# Tuning a minibinder against an AraC-type arabinose-binding/dimerisation domain

The target is a bacterial protein containing an AraC-type arabinose-binding/dimerisation domain. The site in question spans several strands and their neighbouring loops, mixing aromatic side chains with polar and charged ones.

Target sequence: MTRAPEGTAHYRSMTERRVQVTPWAGSAPPSPEELEAVLRCEGLEPHWWANGPGDVYAPHEHPYHKVLFCAEGSITFVVEPGNLKLEIRPGDRMDLPRGTRHSAVVGPRGVRCVEGWRYGSEG

Starting minibinder, 69 residues: QLPELKTPEDFEKFKRENPEQFRQFQRLLREDPDDFRRAFLEFLEKTGNYEYFRALYQFYLKYPDFFLR

This is the structural model for those sequences.
Amino acid sequence: MTRAPEGTAHYRSMTERRVQVTPWAGSAPPSPEELEAVLRCEGLEPHWWANGPGDVYAPHEHPYHKVLFCAEGSITFVVEPGNLKLEIRPGDRMDLPRGTRHSAVVGPRGVRCVEGWRYGSEG
Amino acid sequence: QLPELKTPEDFEKFKRENPEQFRQFQRLLREDPDDFRRAFLEFLEKTGNYEYFRALYQFYLKYPDFFLR
């Protein structure tokens, strides 16, 4: 199941925090500079990374909230609970709440992403 | 000649220049997450490219989240 009709917090009544995908609405992919600007405007430091076709990230979770943009290629995240399969394409934004267990498979043309990390309370 | 992976930029450069080595390391993390140290040592015994995998392992110990997106 993909991004479009489920891009909002449709599970809020069942769980407090859910992954959210905001699909890119533009006709052309955003530039790297535009993606960095969004992250910086939210007070986040951009961290770029890339992977080759078919690379896999095993299930894990983070102690921070991740804001991630795809800049090139694609990557599919499988997010728990519910094994939600979320394909992230250029310009798409994923908000991954702290402690959300997930895995990922990089698309057939690789992926280039930029992300920022939002920690909870100070300290 | 031997890679030194101290910064996120070093790590991304390594991935770009050594995609197969990175993929092999990630496969080990995926296959034996609960016993990775032992699986990694077994892998090193089978491969002749110790220095590159040691660099990845040392970086993983400091920055595991860079291997887990």

On the target, the strands contribute H47, W49, N51, D55, V56, Y57, K66, H102, E115 and W117, while the loops contribute A58, P59, H60, H62, Y64 and Y119. All structures and binding effects here are computed, and none has been measured. The starting binder cannot be placed reliably on the target. Every change is to the binder, and each variant is built on and compared with the best design so far.

## F67→I

In the prediction, F67→I appears to impair binding to the target. It replaces an aromatic ring in the binder's C-terminal loop with a smaller, branched side chain. Neither version has a dependable binding mode, so contacts cannot explain the drop. F67 stays.

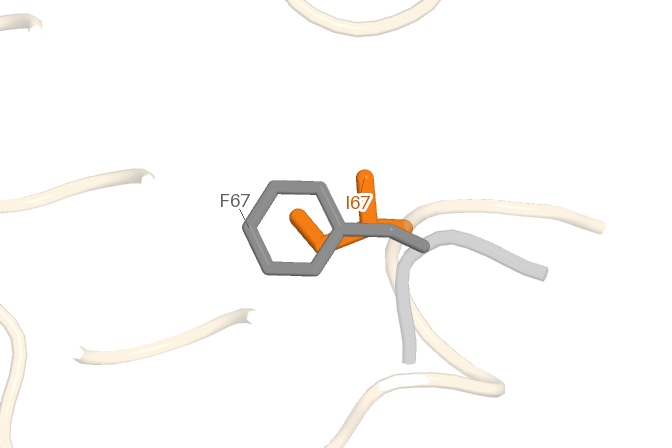
F67→I, with the old binder laid onto the new pose, the old side chain gray and the new one orange; target residues, blue in close-ups, are too distant to draw here. In every panel, a dashed line is a polar contact in that particular model; the text goes by what most predictions agree on, which may be fewer bonds.

## L5→I

The L5→I variant is predicted to bind the target about equally well. This is a conservative swap in a loop near the binder's N terminus, and the binder's placement remains uncertain. The starting design is kept.

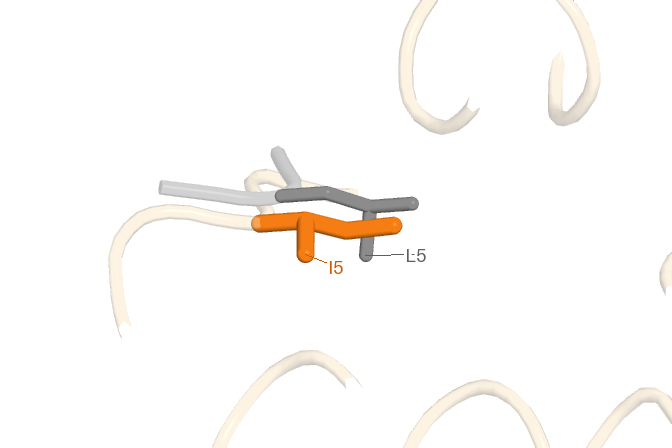
L5→I, with no target residue near enough to draw.

## Q26→H

Relative to the best design so far, Q26→H strengthens the modelled association with the target. The binder now takes up a defined position, with H26, in helix 2, resting against the target's Y57. A flat imidazole ring plausibly makes a better partner for tyrosine than a flexible glutamine does. H26 is carried forward.

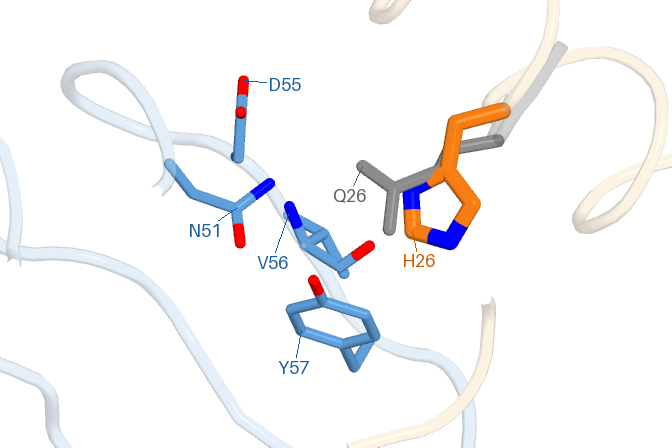
Q26→H, with target residues N51, D55, V56 and Y57.

## E12→F/R30→I

As far as predicted binding goes, E12→F/R30→I is strongly detrimental. Beforehand, the binder's E12, in helix 1, lies against target W48 and W49 and hydrogen-bonds to the backbone of target A50. Its R30, in helix 2, contacts target V56 and A58 and hydrogen-bonds to the V56 backbone.

Neither hydrophobic replacement can make those side-chain hydrogen bonds, which may be why the binder no longer docks convincingly. The blame cannot be divided between the changes, and both are dropped.

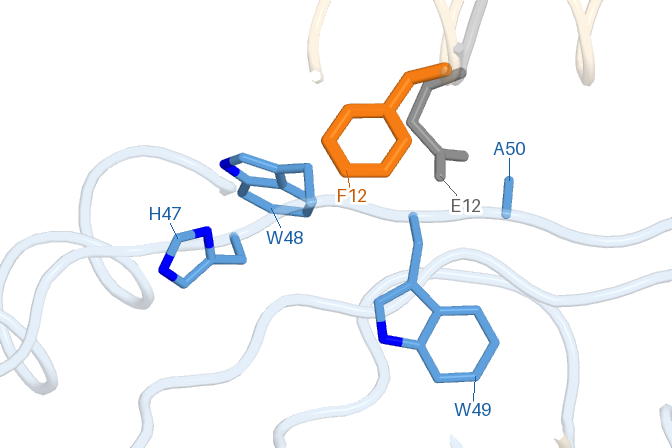
E12→F, with the variant laid onto the earlier design's pose, beside target H47, W48, W49 and A50.

## R69→Y

R69→Y appears to impair predicted binding severely. R69 is the binder's C-terminal residue. It lies against target W49 and Y57 and forms a salt bridge with target E115, while its backbone hydrogen-bonds to target H60, H62, K66 and H102.

With tyrosine, no reliable binding mode remains. It gives up the charge that complements E115, and its long, rigid ring may fit poorly in these close surroundings. The change is not kept.

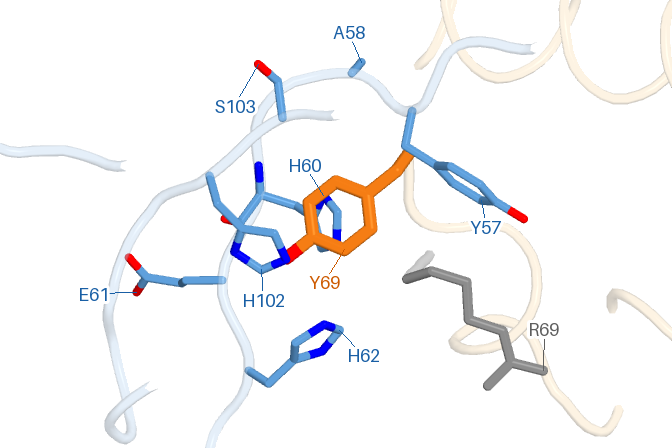
R69→Y, with the variant laid onto the earlier design's pose, among target residues including Y57, H60, H62 and H102.

## R69→H

The R69→H variant is expected to bind the target far better. Histidine keeps the contacts with target W49 and Y57 and, in place of the salt bridge, hydrogen-bonds to target E115 and W49. Its backbone still bonds to target H62, K66 and H102, though no longer to H60.

The whole binder also shifts. Its R30 gains contact with target D55 and Y57, including a salt bridge to D55. Meanwhile binder E12 leaves target W49, and binder E12 and K15 lose their hydrogen bonds to the backbone of target A50. A compact polar ring probably suits this pocket, and the new helix 2 contacts may help too. H69 is carried forward alongside H26.

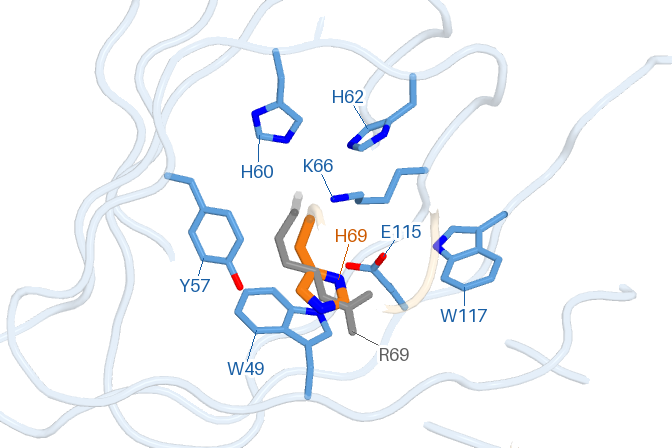
R69→H, with target W49, Y57, H60, H62, K66, E115 and W117.

## H69→L

Relative to the best design so far, H69→L greatly weakens the computed association. Leucine is roughly as large as histidine, but its side chain cannot hydrogen-bond to target W49 or E115, and the binder loses its defined placement. Hydrophobic bulk alone seems insufficient here, since both residues that support docking, arginine and histidine, offer E115 a polar partner. H69 stays.

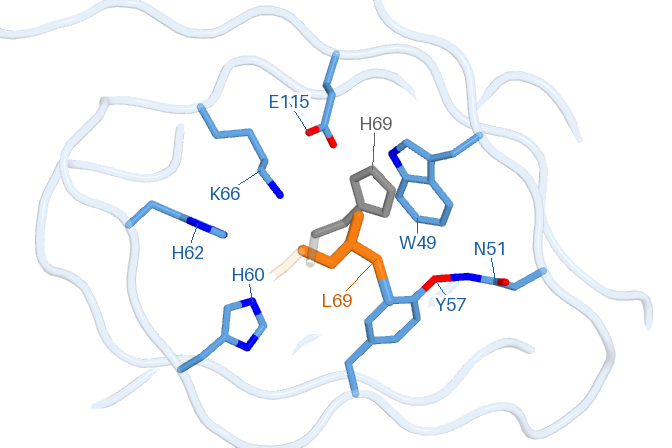
H69→L, with target W49, N51, Y57, H60, H62, K66 and E115.

## R30→Y

For modelled binding to the target, R30→Y is highly detrimental. The binder's arginine lies along target D55 and Y57, pairs with the charge of D55 and hydrogen-bonds to the backbone of target V56. Its own backbone bonds to that of target A58.

The tyrosine variant has no trustworthy docked position. A neutral ring presumably cannot stand in for a flexible, positively charged hydrogen-bond donor, so R30 is retained.

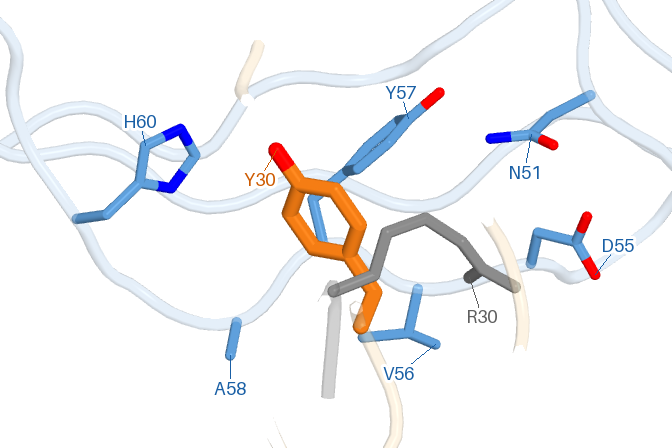
R30→Y, with target N51, D55, V56, Y57, A58 and H60.

## E31→I

By prediction, E31→I appears to impair binding. This helix 2 position only grazes target V56 and A58 with either side chain, and binder P33 even gains a contact with target H60. The contacts therefore do not explain the loss, although a β-branched residue may be less comfortable in the helix. E31 stays.

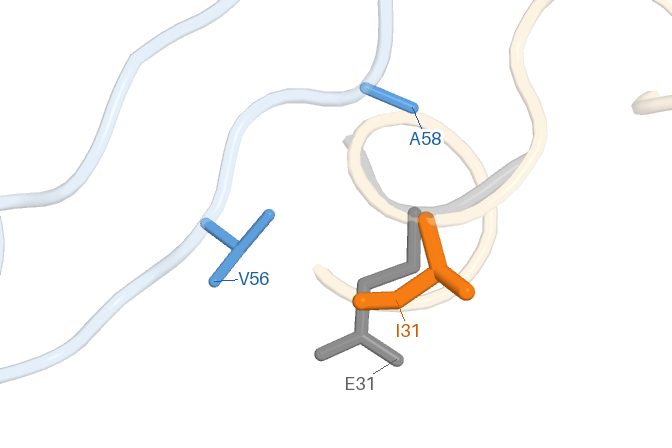
E31→I, with target V56 and A58.

## R30→D

The R30→D variant is predicted to bind the target far worse. Aspartate is much shorter than arginine and puts a negative charge where the binder formed a salt bridge with target D55. The docking becomes uncertain, as it does with tyrosine. Charge repulsion may contribute, but the likely common cause is the loss of arginine's reach and positive charge. The change is discarded.

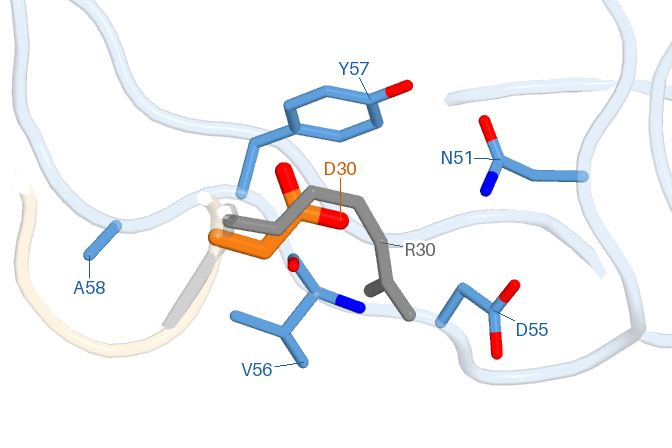
R30→D, with the variant laid onto the earlier design's pose, beside target N51, D55, V56, Y57 and A58.

## P33→E

Compared with the best design so far, P33→E sharply weakens the predicted association. The proline, in the loop after helix 2, sits against target A58, whereas glutamate finds no lasting partner. Binder L68 also loses its backbone hydrogen bond to target H62. Proline may supply both a small nonpolar contact and a stiff turn that helps position the rest of the interface. P33 is retained.

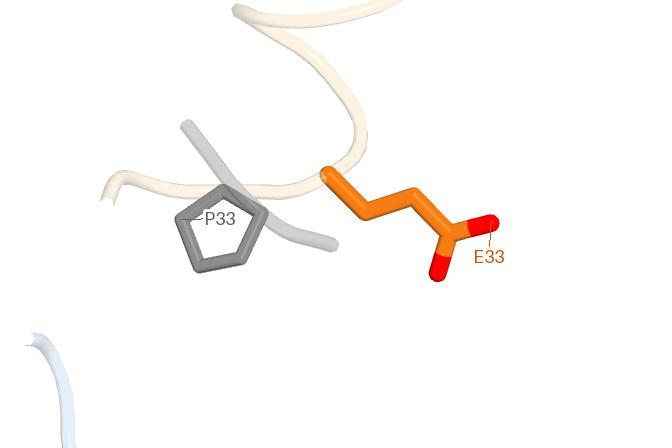
P33→E, with the old binder laid onto the new pose and no target residue close enough to draw.

## H26→Y

As far as computed binding goes, H26→Y is very detrimental. Histidine rests against target Y57, but with tyrosine the binder cannot be placed with any certainty. Since histidine outperforms both glutamine and tyrosine, the position seems to favor a small ring, and the larger one may not fit. H26 stays.

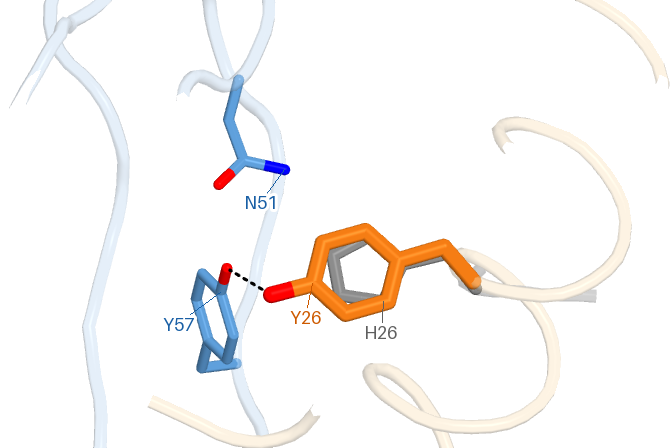
H26→Y, with target N51 and Y57.

## L5→I/R54→M

L5→I/R54→M appears to improve predicted binding. Neither loop position 5 nor position 54, in helix 4, makes persistent contact with the target before or after, so the interface offers no explanation. An effect on the binder's own fold is possible.

L5→I alone is about neutral in the starting design, but that is a different, poorly docked background and does not settle which change matters here. Both are carried forward.

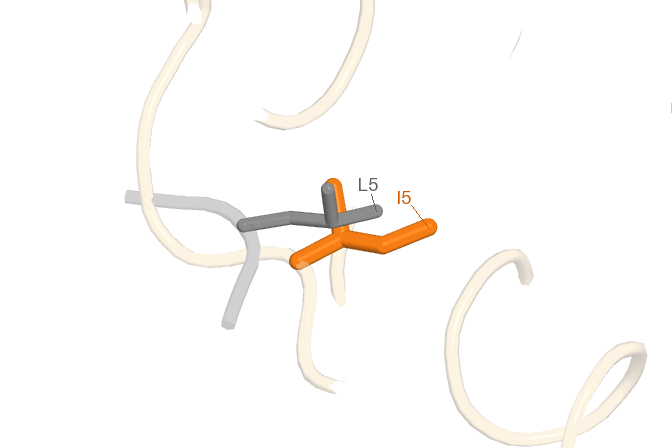
L5→I in the paired variant, with no target residue near enough to draw.

## F67→Y/L68→H

The F67→Y/L68→H variant is expected to bind the target much worse. In the binder's C-terminal loop, position 67 only brushes target Y57 with either ring. L68, however, nestles against target Y57 and H60 and makes a backbone hydrogen bond to target H62. H68 trades these for glancing contacts with target H62, Y64 and E115.

Binder H69 regains its hydrogen bond to target W49, which is not steady in the best design so far, but that does not compensate. Losing the leucine's packing is a plausible cause, although neither change is tested alone. Both are dropped.

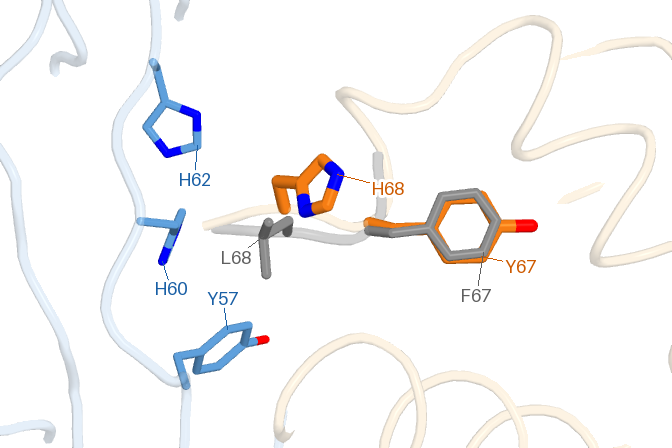
F67→Y/L68→H, with target Y57, H60 and H62.

## F66→H

Relative to the best design so far, F66→H greatly weakens the modelled association. Phenylalanine, also in the C-terminal loop, lies against target H47 and W117, while histidine keeps only W117. This patch probably needs the larger, more hydrophobic ring to span it. F66 stays.

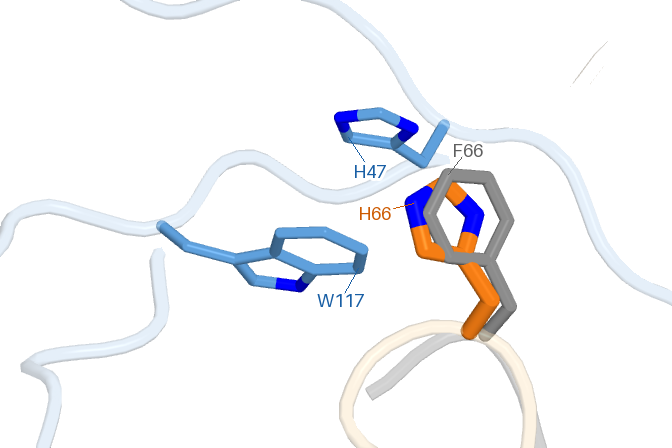
F66→H, with target H47 and W117.

## R38→E/D65→E

As far as predicted binding goes, R38→E/D65→E is roughly neutral. Position 38, in helix 3, has no stable target contact with either charge. In the C-terminal loop, E65 does what D65 does, lying against target Y64 and W117 and hydrogen-bonding to target Y119, which suggests that either acid fits. Binder L68 loses contact with target Y57 at no evident net cost. The pair is not adopted.

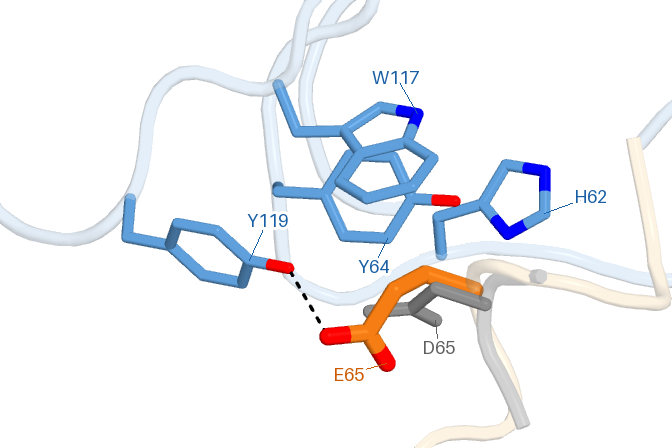
D65→E, with target H62, Y64, W117 and Y119.

## The best design and what the target wants

The best design overall carries L5→I/Q26→H/R54→M/R69→H. It is predicted to bind far better than the starting design, and its interface is modelled with confidence.

Its sequence: QLPEIKTPEDFEKFKRENPEQFRQFHRLLREDPDDFRRAFLEFLEKTGNYEYFMALYQFYLKYPDFFLH

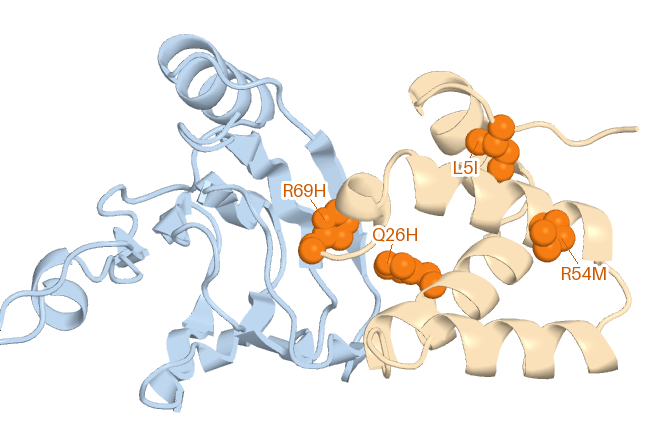
The whole final complex, with the target pale blue, the binder pale orange and side chains that differ from the start as orange spheres.

The predictions favor a binder that grips in two places. One is helix 2 and the following loop, set along the target from D55 to A58. Here they favor a small ring at binder position 26 against Y57, arginine at 30 for D55 and the V56 backbone, and proline at 33 against A58.

The other is the binder's C-terminal loop. It does best with an acid at 65 near target Y119, phenylalanine at 66 across target H47 and W117, and probably leucine at 68 against target Y57 and H60. At 69, histidine is preferred, with its ring bonding to target E115 and its backbone to target H62, K66 and H102.

The predictions argue against replacing binder R30 or P33, and against tyrosine at 26 or 69, leucine at 69, histidine at 66 and the F67→Y/L68→H pair. Positions with little or no target contact also deserve care: isoleucine at 31 or 67 lowers predicted binding, while L5→I/R54→M raises it.